An isoleucine on a β-strand sits at the centre of this site, offering a binder both a hydrophobic side chain and a backbone free to make hydrogen bonds. It belongs to tRNA 2-thiouridine synthesizing protein A from Bacillaceae, and the binder is a 123-residue nanobody. Every structure and outcome here is computed, not measured.

Target sequence: MSLQYVPDLIYDAGKTGYEELVINLSSTMKRLNKGHILEIISTEPGLKDKLPSWCRLETHLLLDRKDFGESSYYYIEKR

Starting nanobody: QVQLVETGGGLVQPGGSLRLSCTASGFTFSDYYMNWVRQAPGKGLEWLSRIGEDGSDTKYADSVKGRFTISRDNAKNTLYLQMNSLQPDDTAVYFCARIPYVGPGIPFTESSWGQGTQVTVSS

Numbering is sequential along each chain, with no antibody scheme. In the starting model, CDR3 residues P100 and V102 pair with the target's backbone at I10 and D12, while F108 rests on target L9, R31 and L32. Nanobody R50 forms a salt bridge with target E39, and the framework covers target L3 and V6. All mutations are in the nanobody, each made on the best design so far, which I call the reference.

## Design 1: positions 53 and 101

E53->P with Y101->R leaves the nanobody a weaker predicted binder. E53, in CDR2, has no steady partner, whereas Y101, in CDR3, lies on target I10 and hydrogen-bonds to D12. The variant cannot be placed reliably, so its contacts offer no explanation.

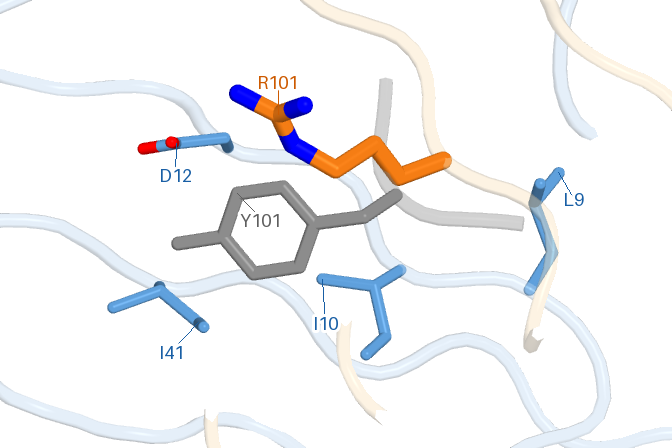
Y101->R beside target L9, I10, D12 and I41, with the old side chain gray, the new one orange and target residues blue. These views use one predicted model apiece and draw its polar contacts as dashes; only those that persist from model to model count as bonds in the text.

## Design 2: positions 100 and 102

Per the model, P100->V with V102->H probably lowers affinity a great deal. Both original residues touch target L9 and make the backbone pairing. The variant has no dependable pose; a branched valine or a larger, polar histidine may disturb that close approach.

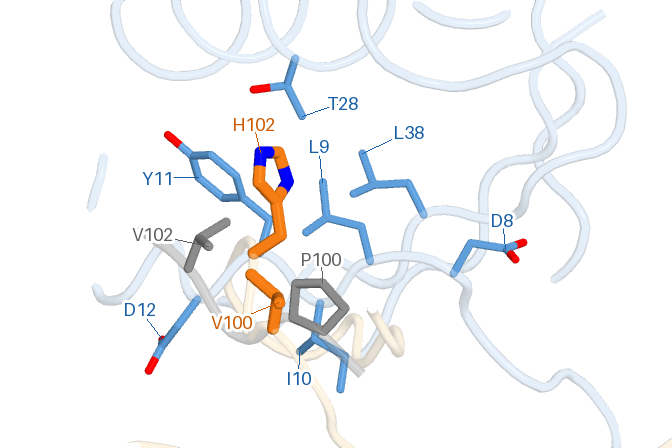
P100->V and V102->H laid onto the reference pose, near target D8 through D12, T28 and L38.

## Design 3: positions 99 and 104

I99->M with P104->M is predicted to make a far looser binder than the reference. In CDR3, I99 covers target P7, D8 and I10, and P104 meets target Y11. The new contacts are uncertain, but methionine is also hydrophobic, so I suspect a loss of shape or rigidity.

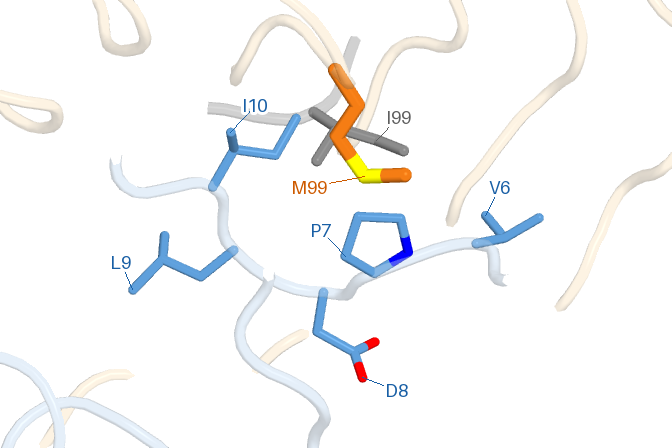
I99->M beside target V6 through I10.

## Design 4: positions 100 and 108

With P100->Y and F108->W in place, the nanobody is expected to bind far more loosely. P100 and F108 both lean on target L9. Enlarging them together could crowd that patch, although the model settles on no arrangement that would confirm it.

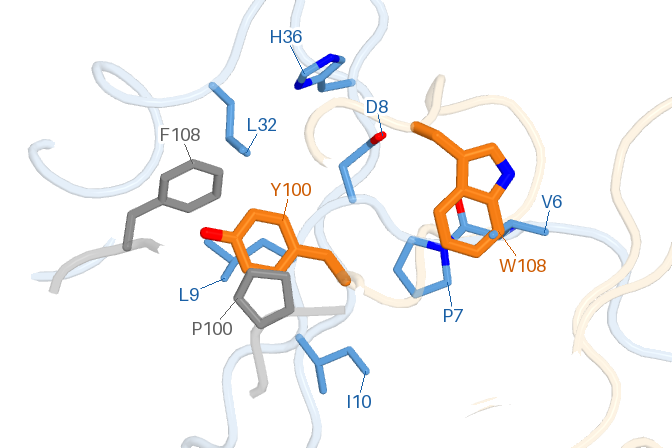
P100->Y and F108->W laid onto the reference pose, near target V6 through I10, L32 and H36.

## Design 5: positions 53 and 100

E53->P with P100->A yields a much stronger predicted binder, which becomes the reference. Position 53 still has no steady contact, and A100 keeps proline's packing on target L9 and backbone bond to I10. The pose shifts, however: nanobody Y33 reaches target I10 and I41, W47 replaces V37 and L45 against target V6, and V102 leaves target L9.

Alanine may let CDR3 relax along the strand, since it lacks proline's backbone restraint. P53 could also help by stiffening CDR2, and the pair does not separate these effects.

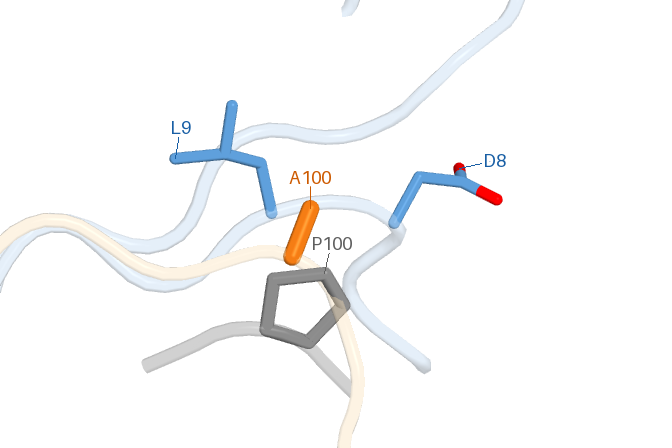
P100->A beside target D8 and L9.

## Design 6: positions 58 and 101

According to the model, T58->I with Y101->R probably boosts affinity, and both mutations are carried forward. In CDR2, T58 only grazes target M1, and I58 has no steady partner. R101 keeps the tyrosine's packing on target I10 and D12 but turns the hydrogen bond to D12 into a salt bridge. Nanobody P104, I106 and W113 pick up target Y11, D12 and V6 respectively, while Y33 loses its packing and D57 its hydrogen bond to target Y73.

The charge pair is an attractive explanation, but I58 may contribute. The same arginine also appears in design 1, so any benefit seems to depend on the surrounding sequence.

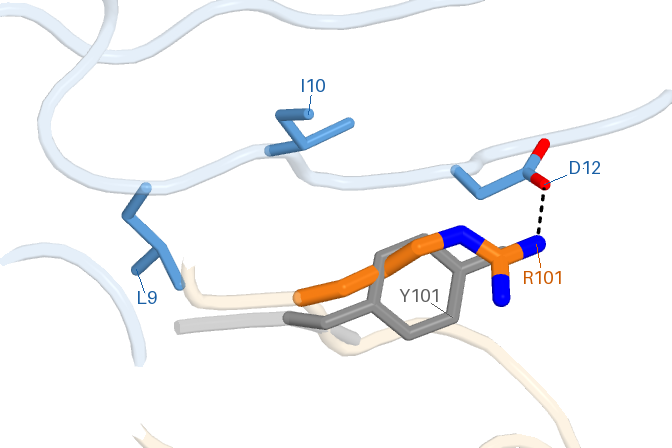
Y101->R beside target L9, I10 and D12.

## Design 7: positions 100 and 108

A100->R with F108->H likely makes modelled binding far looser than in the reference. A100 and F108 share target L9, and F108 also lies against target R31. No trustworthy pose emerges; plausibly these polar replacements are poor company for a leucine.

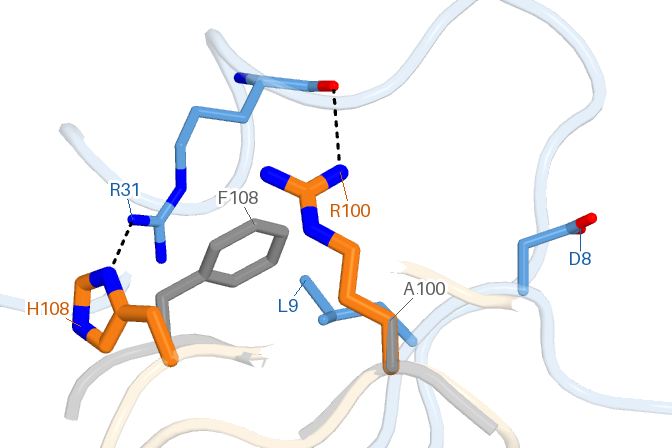
A100->R and F108->H beside target D8, L9 and R31.

## Design 8: positions 99 and 100

Once I99->F and A100->P are introduced, predicted binding is much looser. I99 normally fits against target P7 and I10, next to the backbone bond made by A100. The variant's placement is unresolved, and either the bulky ring or the restored proline could be responsible.

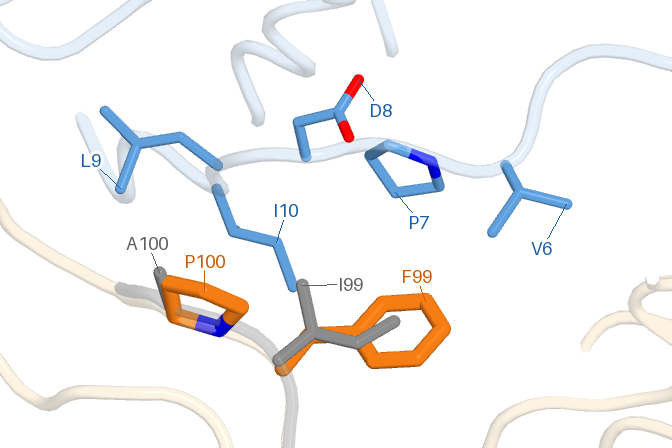
I99->F and A100->P beside target V6 through I10.

## Design 9: positions 102 and 106

V102->I with I106->G leaves a much weaker binder in the prediction. I102 keeps the backbone pairing and adds contact with target L9. Glycine, though, gives up the packing of I106 on target D12; R101 also stops packing there, and P104 moves from target Y11 to D12. I read this as a less well supported CDR3, though the larger residue at 102 may share the blame.

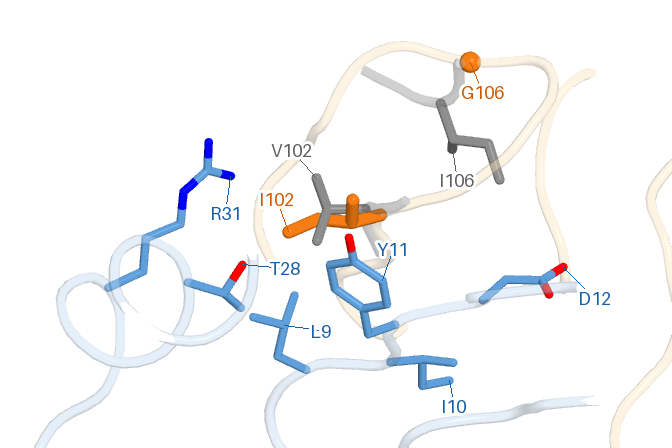
V102->I and I106->G beside target L9 through D12, T28 and R31.

## Design 10: positions 102 and 108

The model suggests that V102->I with F108->R lowers affinity. I102 again reaches target L9 with its backbone bonds intact. R108 loses the ring's packing on target L9 and R31 and brings a positive charge close to R31, so repulsion is a reasonable suspect.

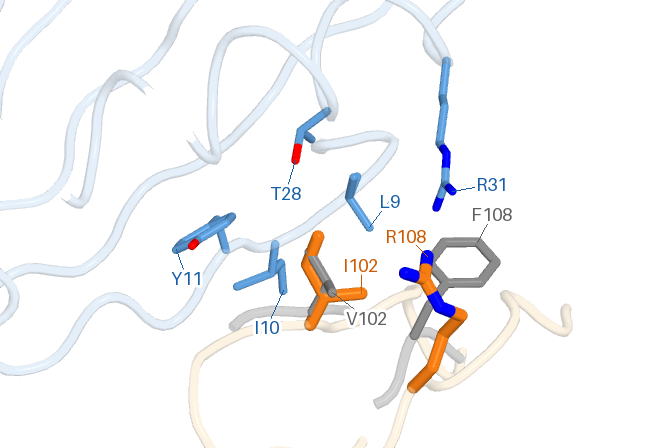
V102->I and F108->R beside target L9, I10, Y11, T28 and R31.

## Design 11: positions 59 and 108

K59->V with F108->E is expected to make a far looser binder than the reference. In CDR2, the long K59 side chain lies on target F68, which valine scarcely reaches. E108 does form a salt bridge with target R31, but no longer covers L9. Apparently the new charge pair cannot repay the packing lost at the two positions.

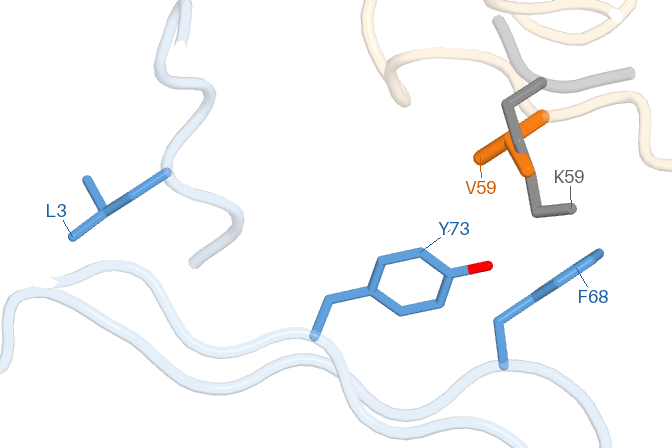
K59->V beside target L3, F68 and Y73.

## Design 12: positions 106 and 108

Carrying I106->L and F108->I, the nanobody is predicted to bind far more loosely. L106 only brushes target D12, where I106 sits firmly, and I108 loses target L9 and hardly reaches R31. Both replacements are hydrophobic, which suggests that shape and reach matter here.

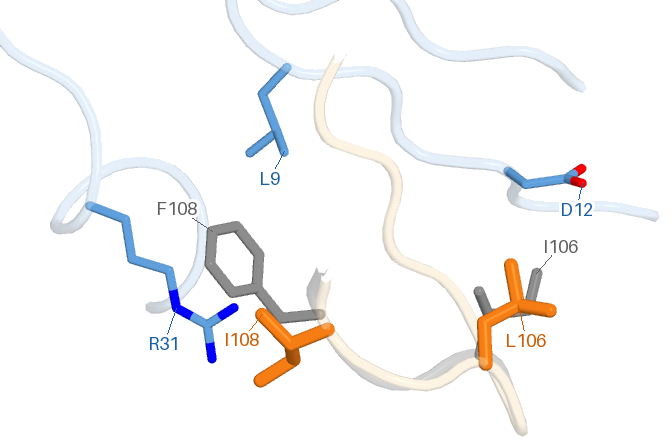
I106->L and F108->I beside target L9, D12 and R31.

## Design 13: positions 103 and 108

G103->S with F108->Y gives a weaker predicted binder. G103 only skims target Y11 and D12, whereas serine packs against D12 and hydrogen-bonds to it. Meanwhile P104 comes off target Y11 and I106 off D12, so the new bond may come at its neighbours' expense. Y108 retains target L9 and R31, though its hydroxyl could carry a cost of its own.

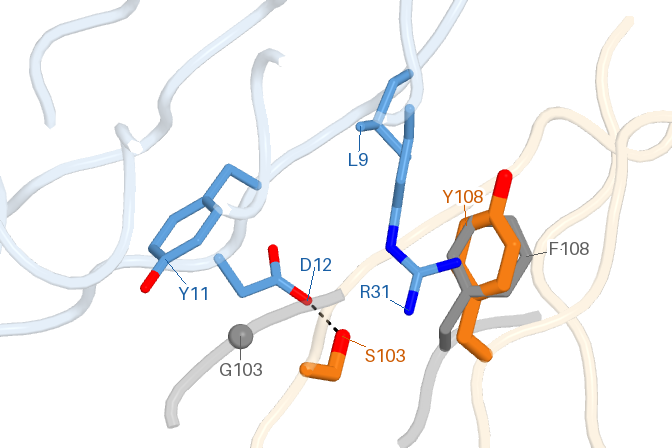
G103->S and F108->Y beside target L9, Y11, D12 and R31.

## Design 14: positions 101 and 108

Per the model, R101->H with F108->M probably cuts affinity sharply. H101 stays on target I10 but loses both packing and salt bridge at D12, while M108 still meets target L9 and R31. The contacts that P104, I106 and W113 gain in design 6 disappear, and Y33 and D57 return to target I41 and Y73. That reversal fits a role for R101 in setting the pose, which a shorter, mostly neutral histidine would struggle to fill.

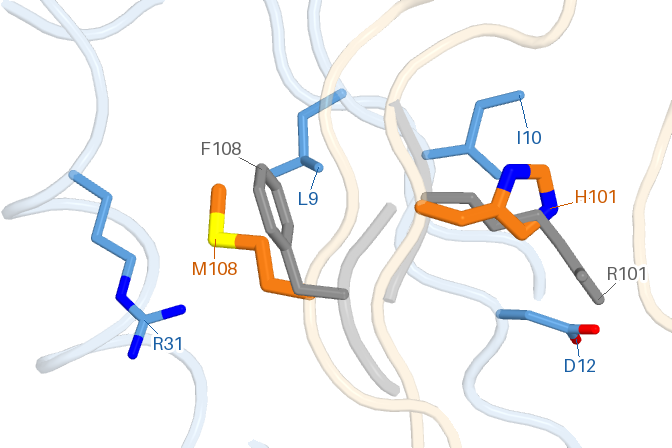
R101->H and F108->M beside target L9, I10, D12 and R31.

## Design 15: positions 99 and 100

I99->F with A100->R likely makes the modelled complex far looser than the reference. The original pair sits close against target P7, L9 and I10. Both replacements are larger, so crowding is plausible, but there is no reliable pose to check.

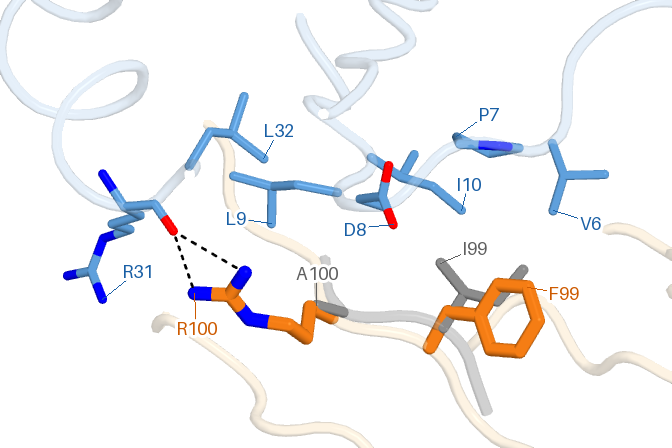
I99->F and A100->R beside target V6 through I10, R31 and L32.

## Design 16: positions 102 and 108

Once V102->Y and F108->I are made, computed binding is much looser. Y102 keeps valine's backbone bonds and contact with target Y11, adds L9 and hydrogen-bonds to T28; nanobody W47 also gains target Q4. I108, however, makes only glancing contact with target L9 and R31. Either losing the phenyl ring outweighs these gains or the tyrosine brings strain that the contacts do not reveal.

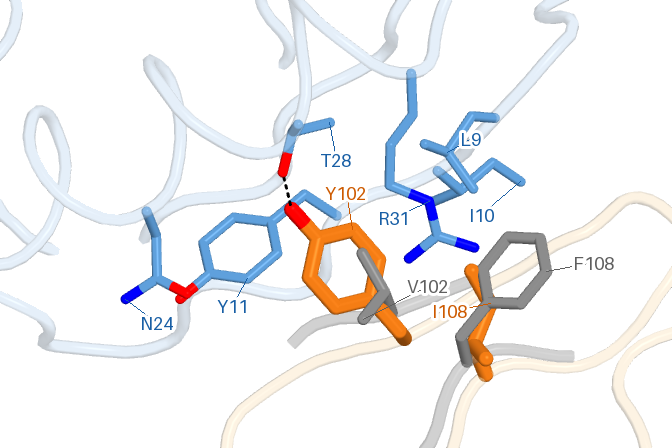
V102->Y and F108->I beside target L9, I10, Y11, N24, T28 and R31.

## Design 17: positions 100 and 108

A100->P with F108->I leaves the nanobody a far weaker predicted binder. Both mutations alter residues that rest on target L9, and the model finds no convincing placement. Each also occurs in other poorly performing pairs, but neither is tested alone.

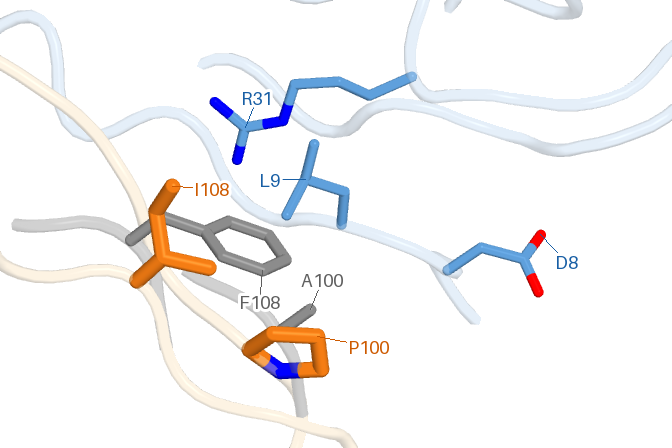
A100->P and F108->I beside target D8, L9 and R31.

## Design 18: positions 103 and 111

In the model, G103->S with S111->A probably lowers affinity greatly. These CDR3 residues make only light contact, G103 with target Y11 and D12 and S111 with target D8, and the variant's pose is uncertain. The contacts do not explain so large a loss; a change in loop conformation might.

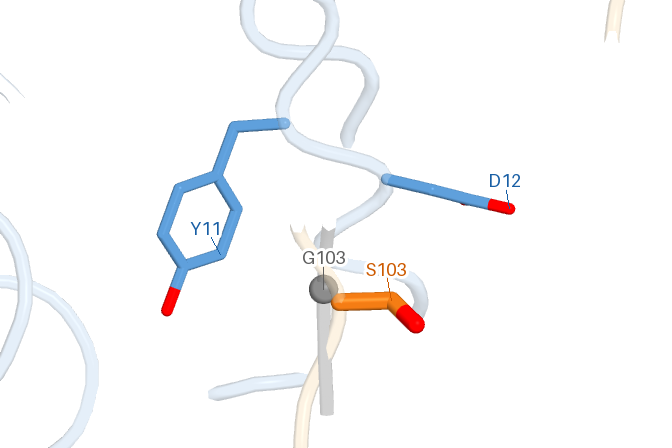
G103->S beside target Y11 and D12.

## What the target wants

The best design is design 6, which carries E53->P, T58->I, P100->A and Y101->R. Its interface is confidently modelled, and it is predicted to bind far better than the starting nanobody.

Final sequence: QVQLVETGGGLVQPGGSLRLSCTASGFTFSDYYMNWVRQAPGKGLEWLSRIGPDGSDIKYADSVKGRFTISRDNAKNTLYLQMNSLQPDDTAVYFCARIARVGPGIPFTESSWGQGTQVTVSS

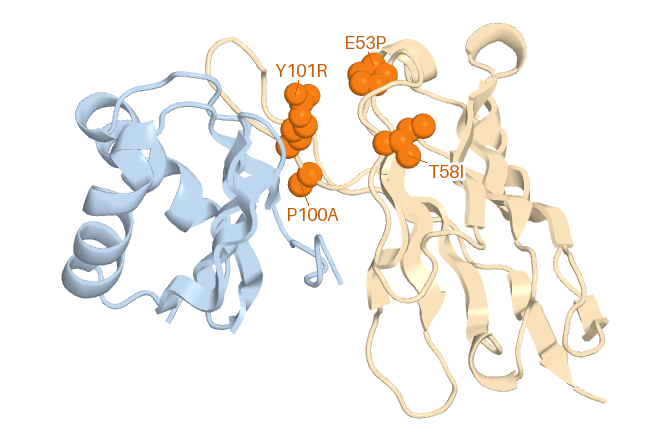
The whole final complex, with the target pale blue, the nanobody pale orange and side chains that differ from the start as orange spheres.

The predictions favor a CDR3 that pairs its backbone with target I10 and D12 through positions 100 and 102. Along that stretch they prefer isoleucine at 99, a small alanine at 100, an arginine at 101 that reaches target D12, and a compact valine at 102. Further on, they favor keeping G103, with P104 against target Y11, I106 against D12 and the phenyl ring of F108 across L9 and R31.

Around this core, nanobody R50 pairs with target E39 and K59 lies on target F68. Hydrophobic framework residues cover target L3 and V6, and nanobody D62 hydrogen-bonds to the target's N-terminal backbone. P53 and I58 accompany the gains without steady contacts of their own.

Because the mutations come in pairs, these individual preferences remain inferences. On that evidence, the predictions argue against added bulk at 99, 100 or 102, against replacing F108 or G103, and against giving up existing packing for a new hydrogen bond or salt bridge.